Client: Which surface of this Streptomyces matrixin family metalloprotease does the nanobody cover?

The target sequence: MPHVAVNLIYVGWENFTTDDLAVVDAACWATRQVYWQIGFDMFGFDAYSIGVTDAQGYSYIDSDSEAQWLTSEWTIPGNAVDVFLVKSYVGPTAGLSPVKGTCNKYETWPSMTGAVVELVGPATNGVMPHEIGHYLGLDHDGDPANLMYRSVDAGGFTSVPLLTFGQSLTIAQHCFTTLP

The starting nanobody: QVQLVESGGGSVQAGGSLRLSCAASGNTSSIVFMGWFRQAPGKEREGVAALRVRDGSTYYADSVKGRFTVSLDNAKNTVYLQMNSLKPEDTALYYCAALALEPSGHKEIKKIEEYWGQGTQVTVSA

A model of the two together, with the target as the first chain:
Amino acid sequence: MPHVAVNLIYVGWENFTTDDLAVVDAACWATRQVYWQIGFDMFGFDAYSIGVTDAQGYSYIDSDSEAQWLTSEWTIPGNAVDVFLVKSYVGPTAGLSPVKGTCNKYETWPSMTGAVVELVGPATNGVMPHEIGHYLGLDHDGDPANLMYRSVDAGGFTSVPLLTFGQSLTIAQHCFTTLP
Amino acid sequence: QVQLVESGGGSVQAGGSLRLSCAASGNTSSIVFMGWFRQAPGKEREGVAALRVRDGSTYYADSVKGRFTVSLDNAKNTVYLQMNSLKPEDTALYYCAALALEPSGHKEIKKIEEYWGQGTQVTVSA
Repeated sequence: MPHVAVNLIYVGWENFTTDDLAVVDAACWATRQVYWQIGFDMFGFDAYSIGVTDAQGYSYIDSDSEAQWLTSEWTIPGNAVDVFLVKSYVGPTAGLSPVKGTCNKYETWPSMTGAVVELVGPATNGVMPHEIGHYLGLDHDGDPANLMYRSVDAGGFTSVPLLTFGQSLTIAQHCFTTLP
Repeated sequence: QVQLVESGGGSVQAGGSLRLSCAASGNTSSIVFMGWFRQAPGKEREGVAALRVRDGSTYYADSVKGRFTVSLDNAKNTVYLQMNSLKPEDTALYYCAALALEPSGHKEIKKIEEYWGQGTQVTVSA
């Protein structure tokens, strides 16, 4: 089974609550379910933290440029998608990720070398796998039932969002995808 | 390194009470969360209750709210789970868990490590 490793990076660890940890756990489970339906094993979800002092306000993203800087400031070595968890993201955006994210996580700004995900309660179950999908090469999709539908901040899904066979082929070609 | 030692499991009739204990040793100053998980036969492991060490804030699964209480004795580095009004559905293997911040080898980043106890059986008969 093809698989993709994921790292979680809590930006400003001291700002996260027990409820936030439960939100993240649910989102990781939702991410596994979404990609499992097309035969991909999303795994690892190793957790890392950056303390509030070192994060210097990056827990509260004030612009897309700030999200880009966040991903360039810290990197977990290895072939895994780095998911930066933040407490807030300005405006209606709940996350930001490059489409077909770089294989070289040491690229400098303005390249994004990870995905940024805001914790938005149950809606995080859609945001996390959506932003990972962007990193793995997926563009937005016009079908409201598809994971990559543009409006990912519209609350949690009542059922597992869909991915197409074509989307599975795109993901399989990404450098962080390990084929059997 | 953190070690967790559980005690207090056993058998009880429905409506009864049990108190689980989990003593932490080793690098206990690195612990940031402690909690309890359970796994019933044929079911997935689920979170039961958790506590953030810094400020004592708590989380409970909906199925146990009002019946179970998690607490921490900082002096003994021991977390407790007081289980009241027990139901047959509470029958499970109960695990103590802790999250600790440990060096990652990367400047400014710490790894969040999970530590688990061996588990203690709780059996509630009808």

Consultant: It covers a helical patch, a neighboring strand and nearby loops. With both chains numbered sequentially, CDR1 and CDR2 face the target's W13 to A22, while CDR3 pairs backbone to backbone with its A47 and S49. None of these binders has been made or assayed, so structures and outcomes alike are computed.

Client: Evaluate V32M/L99I/S104A/I109T: better binder, worse binder, or equivalent?

Consultant: A far worse binder, by prediction, with no reliable placement on the target. In the parent sequence, our best so far, V32 touches the target's W13, L99 grazes L21, S104 meets Y48, and I109 nestles against Y48, W74 and I76. A smaller, polar threonine may suit that hydrophobic cluster poorly, but no single change can be blamed.

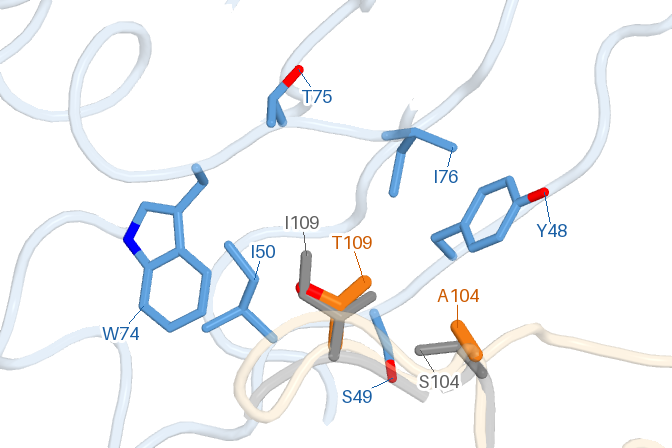
I109T and S104A are shown near the target's Y48, W74 and I76, with old side chains gray, new ones orange and target residues blue. Only one of the repeated predictions is pictured each time, with dashes for its possible hydrogen bonds; the description keeps to bonds found in a majority of the models.

Client: Does L99H/K107V/I109L/I112V show enhanced affinity over the parent sequence?

Consultant: No, predicted affinity is greatly diminished, and the binding mode is uncertain. K107 has no lasting contact to lose, but I112 lies against the target's Y10, W13 and A47 to S49. Shortening it while reshaping I109 could loosen both hydrophobic contacts, though the changes aren't separable.

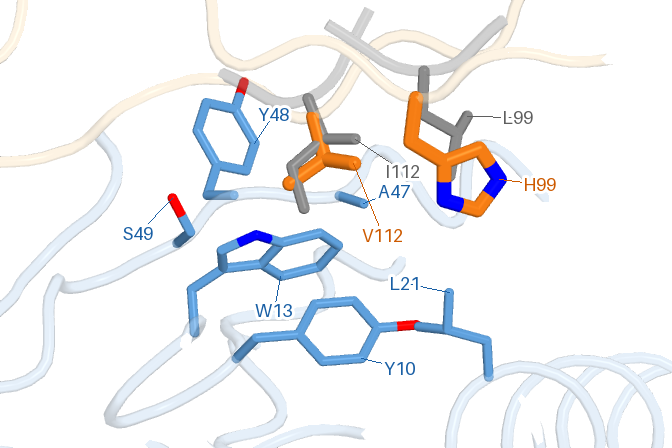
I112V and L99H are shown with the target's Y10, W13, L21 and Y48.

Client: What does Y59F do to affinity?

Consultant: Nothing meaningful; predicted affinity holds steady. The CDR2 ring shifts from the target's A22 to T18, and its hydroxyl seems dispensable. We keep tyrosine.

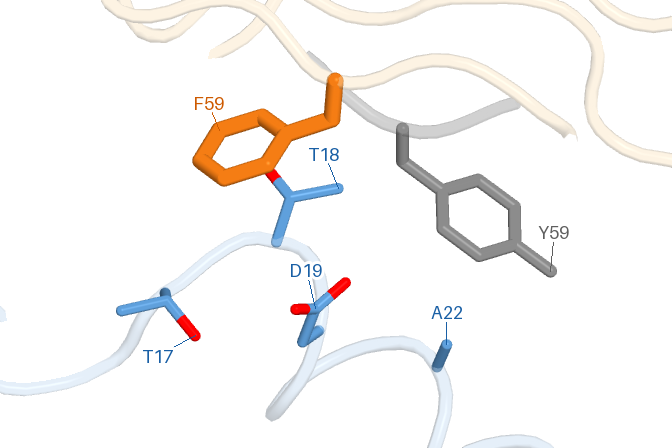
Y59F is shown with the target's T18 and A22.

Client: Does L99H/H106R/I109L/K110H weaken or strengthen binding?

Consultant: It weakens predicted binding sharply, leaving no dependable model of the complex. In the parent sequence, H106 touches the target's P77 and K110 pairs with the S49 backbone. All three heavy losses replace I109, which makes that change a suspect, although two also share L99H.

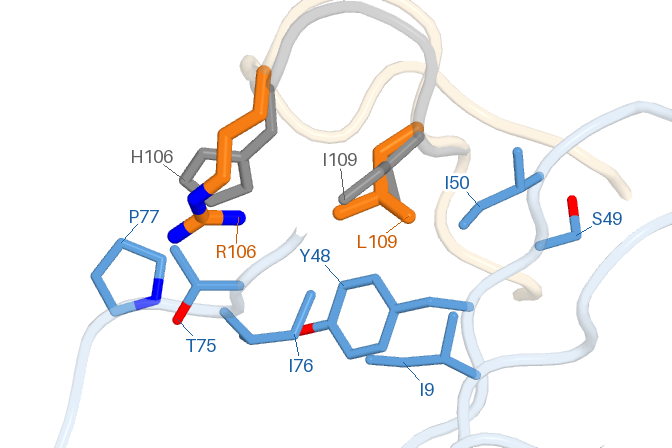
I109L and H106R are shown with the target's Y48, I76 and P77.

Client: How does E108D compare: better, worse, or equivalent?

Consultant: Equivalent in the model. The shorter acid gives up a hydrogen bond to the target's W74 and still sits beside the negatively charged D54. That bond appears to count for little, and the change isn't kept.

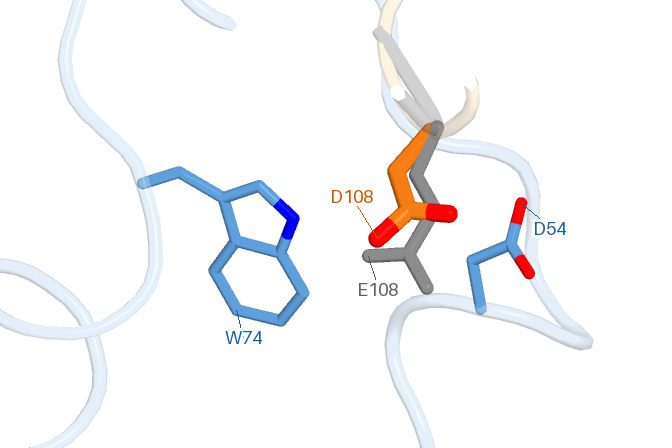
E108D is shown with the target's D54 and W74.

Client: Is affinity enhanced with S104N?

Consultant: No, it is expected to be comparable. Asparagine rests on the target's Y48 as serine does. Elsewhere, the binder's R52 gains a hydrogen bond to the target's E14 backbone, without evident benefit. Serine stays.

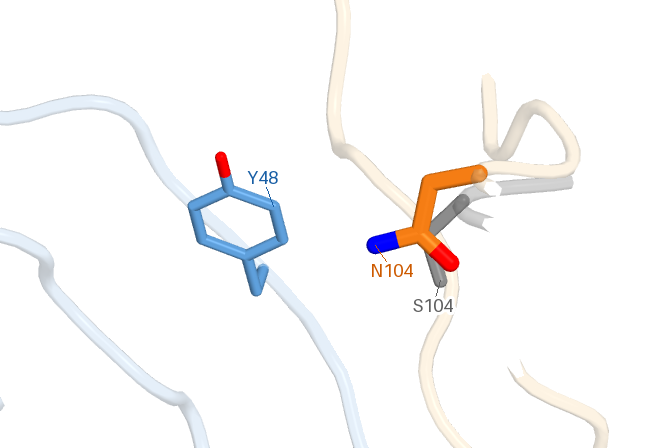
S104N is shown with the target's Y48.

Client: What does R52G do to affinity?

Consultant: It raises predicted affinity. Arginine hydrogen-bonds to the target's F16 backbone, whereas glycine only brushes T18. However, the binder's S57 now bonds to both the backbone and side chain of T18. Removing a long side chain plausibly lets CDR2 settle against the helix. R52G enters the parent sequence.

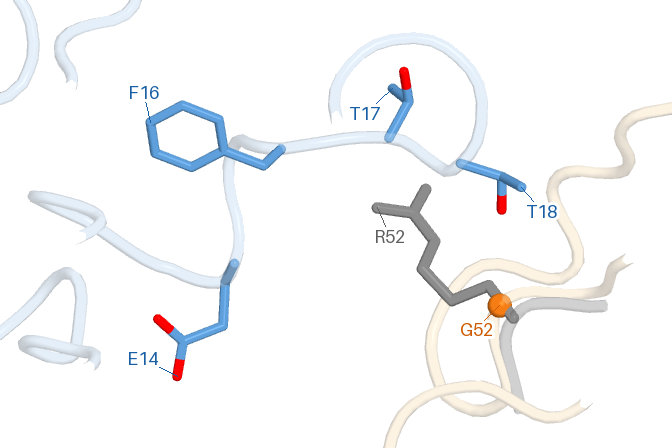
R52G is shown with the target's F16 and T18.

Client: Does K110L strengthen or weaken binding?

Consultant: It weakens binding in the prediction, so lysine stays. The backbone bond to the target's S49 survives and H106 gains contact with P77, but S57 loses its bond to the T18 backbone. A hydrophobic side chain may be unwelcome here, though the local contacts don't explain the loss.

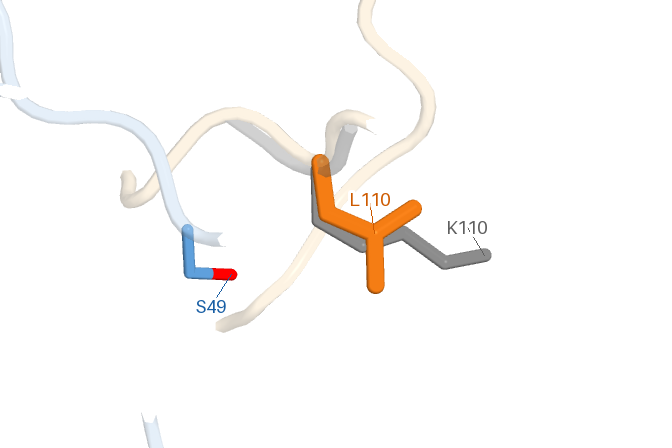
K110L is shown with the target's S49.

Client: Evaluate E108Y against the parent sequence.

Consultant: A worse binder, as modelled, and it is dropped. Tyrosine removes the like-charge pairing with the target's D54 while still touching it, and loses the bond to W74. Aspartate loses that bond harmlessly, so the ring's bulk is the likelier problem.

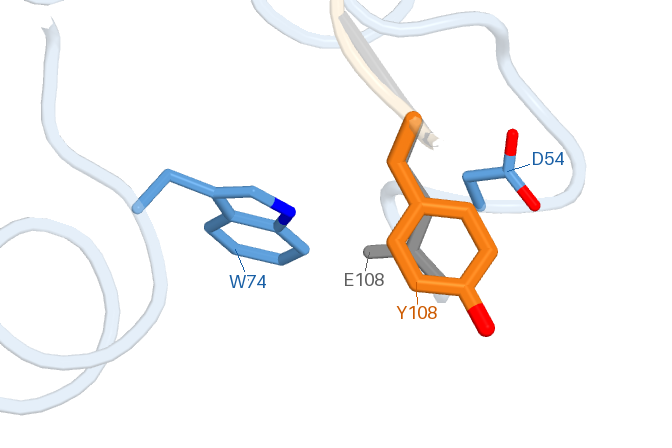
E108Y is shown with the target's D54 and W74.

Client: Does F33H show enhanced affinity?

Consultant: Yes, computed affinity is enhanced. Phenylalanine contacts the target's W13, T17, T18 and L21. Histidine keeps all but T17 and adds a hydrogen bond to T18. A flat ring with a polar edge seems to suit this partly polar patch, and F33H is carried forward.

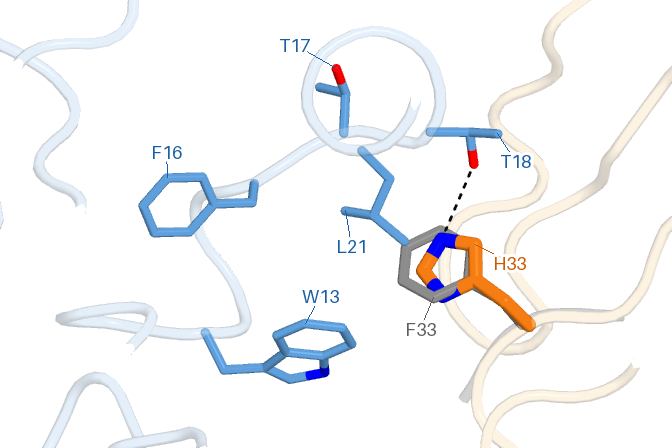
F33H is shown with the target's W13, T18 and L21.

Client: What does V32S/H106R/E108G/E114R do to affinity?

Consultant: It raises it, the model predicts, and all four changes join the parent sequence. S32 keeps valine's contact with the target's W13 and adds a hydrogen bond. Where H106 only grazes W74, arginine lies against it and bonds to the backbones of E73 and T75. G108 gives up the W74 bond but takes an acid away from D54. R114 forms a salt bridge with D25, where glutamate has no stable partner. Meanwhile H33 loses its bond to T18. Better charge matching on an acidic surface is a plausible reason, but no change earns individual credit.

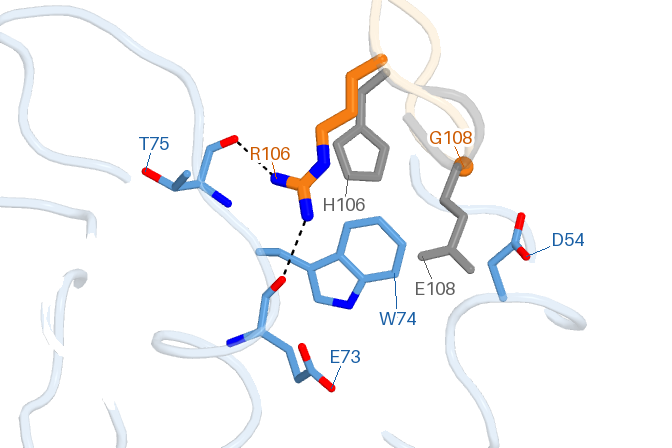
E108G and H106R are shown with the target's D54, E73, W74 and T75.

Client: Does L101H weaken or strengthen binding?

Consultant: Neither; predicted binding is steady. Histidine keeps leucine's contact with the target's W13 and bonds to S49. H33 regains its T18 bond, while I109 and K111 reach the target's I50 and D46. Extra contacts needn't mean a net gain, perhaps because burying a polar group has a cost. Leucine remains.

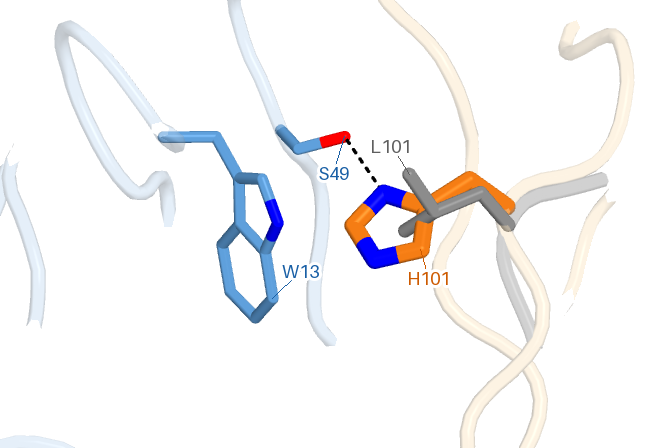
L101H is shown with the target's W13 and S49.

Client: Is K110H better, worse, or equivalent?

Consultant: It is predicted to be equivalent, and lysine is retained. The bond to the target's S49 persists, since it uses the backbone. Given the leucine result, this position may prefer polar side chains, though the parent sequence differs between those trials.

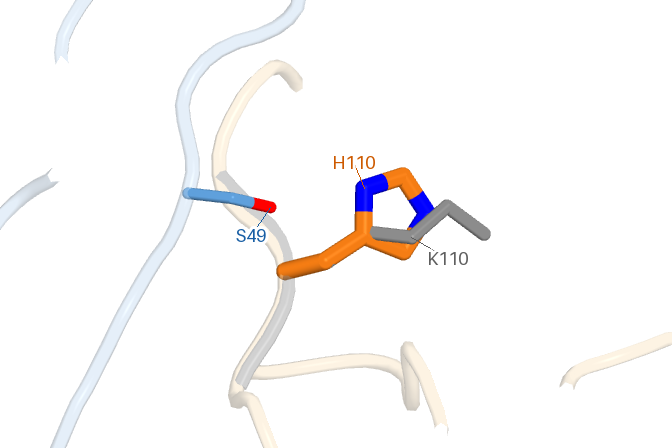
K110H is shown with the target's S49.

Client: Does S104T enhance affinity?

Consultant: No, modelled affinity is comparable, so it isn't adopted. Threonine still meets the target's Y48, while I109 trades I76 for I50 and K111 picks up D46. Small polar residues seem interchangeable here.

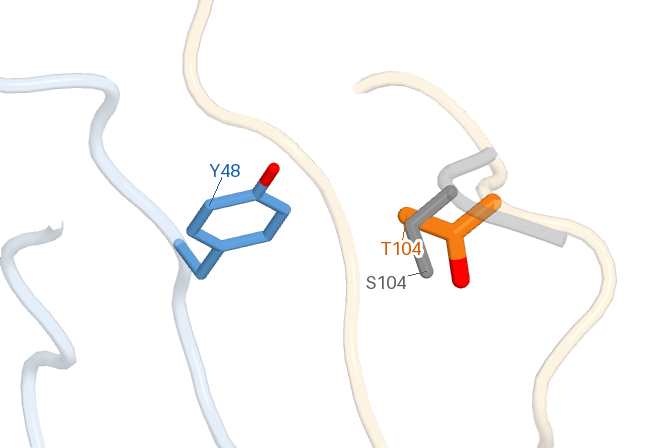
S104T is shown with the target's Y48.

Client: What does R106Y do to affinity?

Consultant: Nothing meaningful in the prediction. Arginine's contacts with the target's E73, W74 and T75 give way to tyrosine lying against I76 and P77. This loop apparently accepts either hydrogen bonding or packing. Arginine stays.

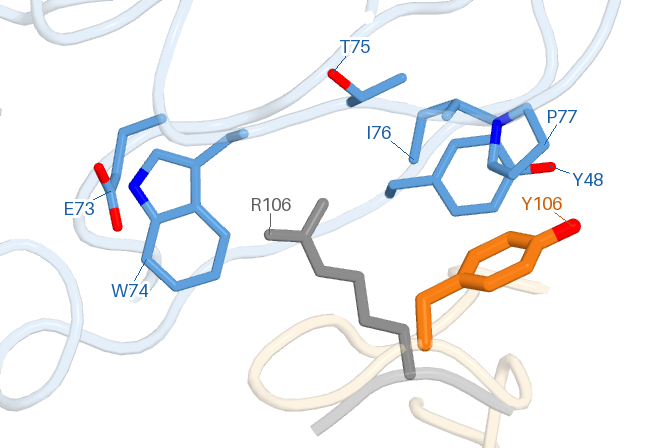
R106Y is shown with the target's loop from E73 to P77.

Client: Does H33I strengthen or weaken binding?

Consultant: It greatly weakens predicted binding and is discarded. Isoleucine touches the target's W13, T18 and L21 just as histidine does, yet G52 and S57 lose backbone hydrogen bonds with T18. A branched side chain may hold CDR2 away from the helix where a flat ring lets it approach.

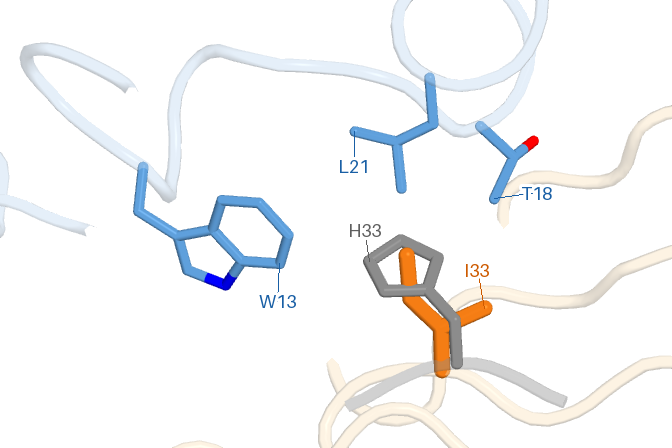
H33I is shown with the target's W13, T18 and L21.

Client: Which design is best overall?

Consultant: The one carrying V32S/F33H/R52G/H106R/E108G/E114R, with a confidently modelled interface and far better predicted binding than the start.

Its sequence: QVQLVESGGGSVQAGGSLRLSCAASGNTSSISHMGWFRQAPGKEREGVAALGVRDGSTYYADSVKGRFTVSLDNAKNTVYLQMNSLKPEDTALYYCAALALEPSGRKGIKKIERYWGQGTQVTVSA

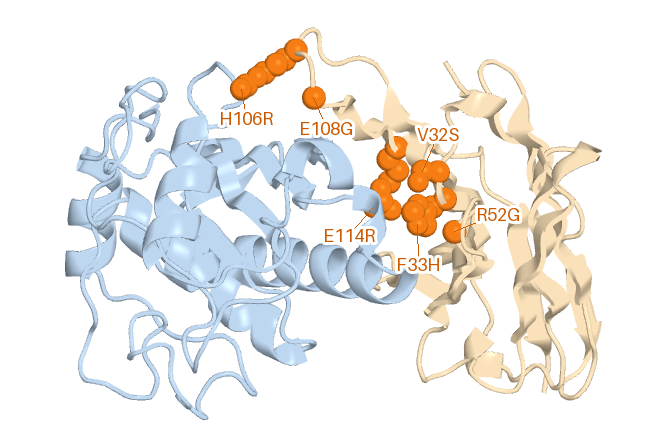
The whole final complex shows the target in pale blue, the binder in pale orange and the changed side chains as orange spheres.

Client: What does this target want from a binder?

Consultant: The predictions favor a CDR3 that pairs with the backbone of the target's A47 and S49, with hydrophobic I109 against Y48, W74 and I76, and I112 against Y10, W13 and Y48. Both isoleucines look worth keeping, although they are only replaced in combinations. At the helical patch, the predictions favor a flat ring at binder position 33, preferably histidine, and glycine at 52, with S57 bonding to the target's T18. As a group, S32, R106, G108 and R114 are also favored, bringing hydrogen bonds and a better charge match near the target's D25 and D54. Binder positions 59, 101, 104 and 106 tolerate some variation. The models argue against isoleucine at 33, a bulky ring at 108 and leucine at 110.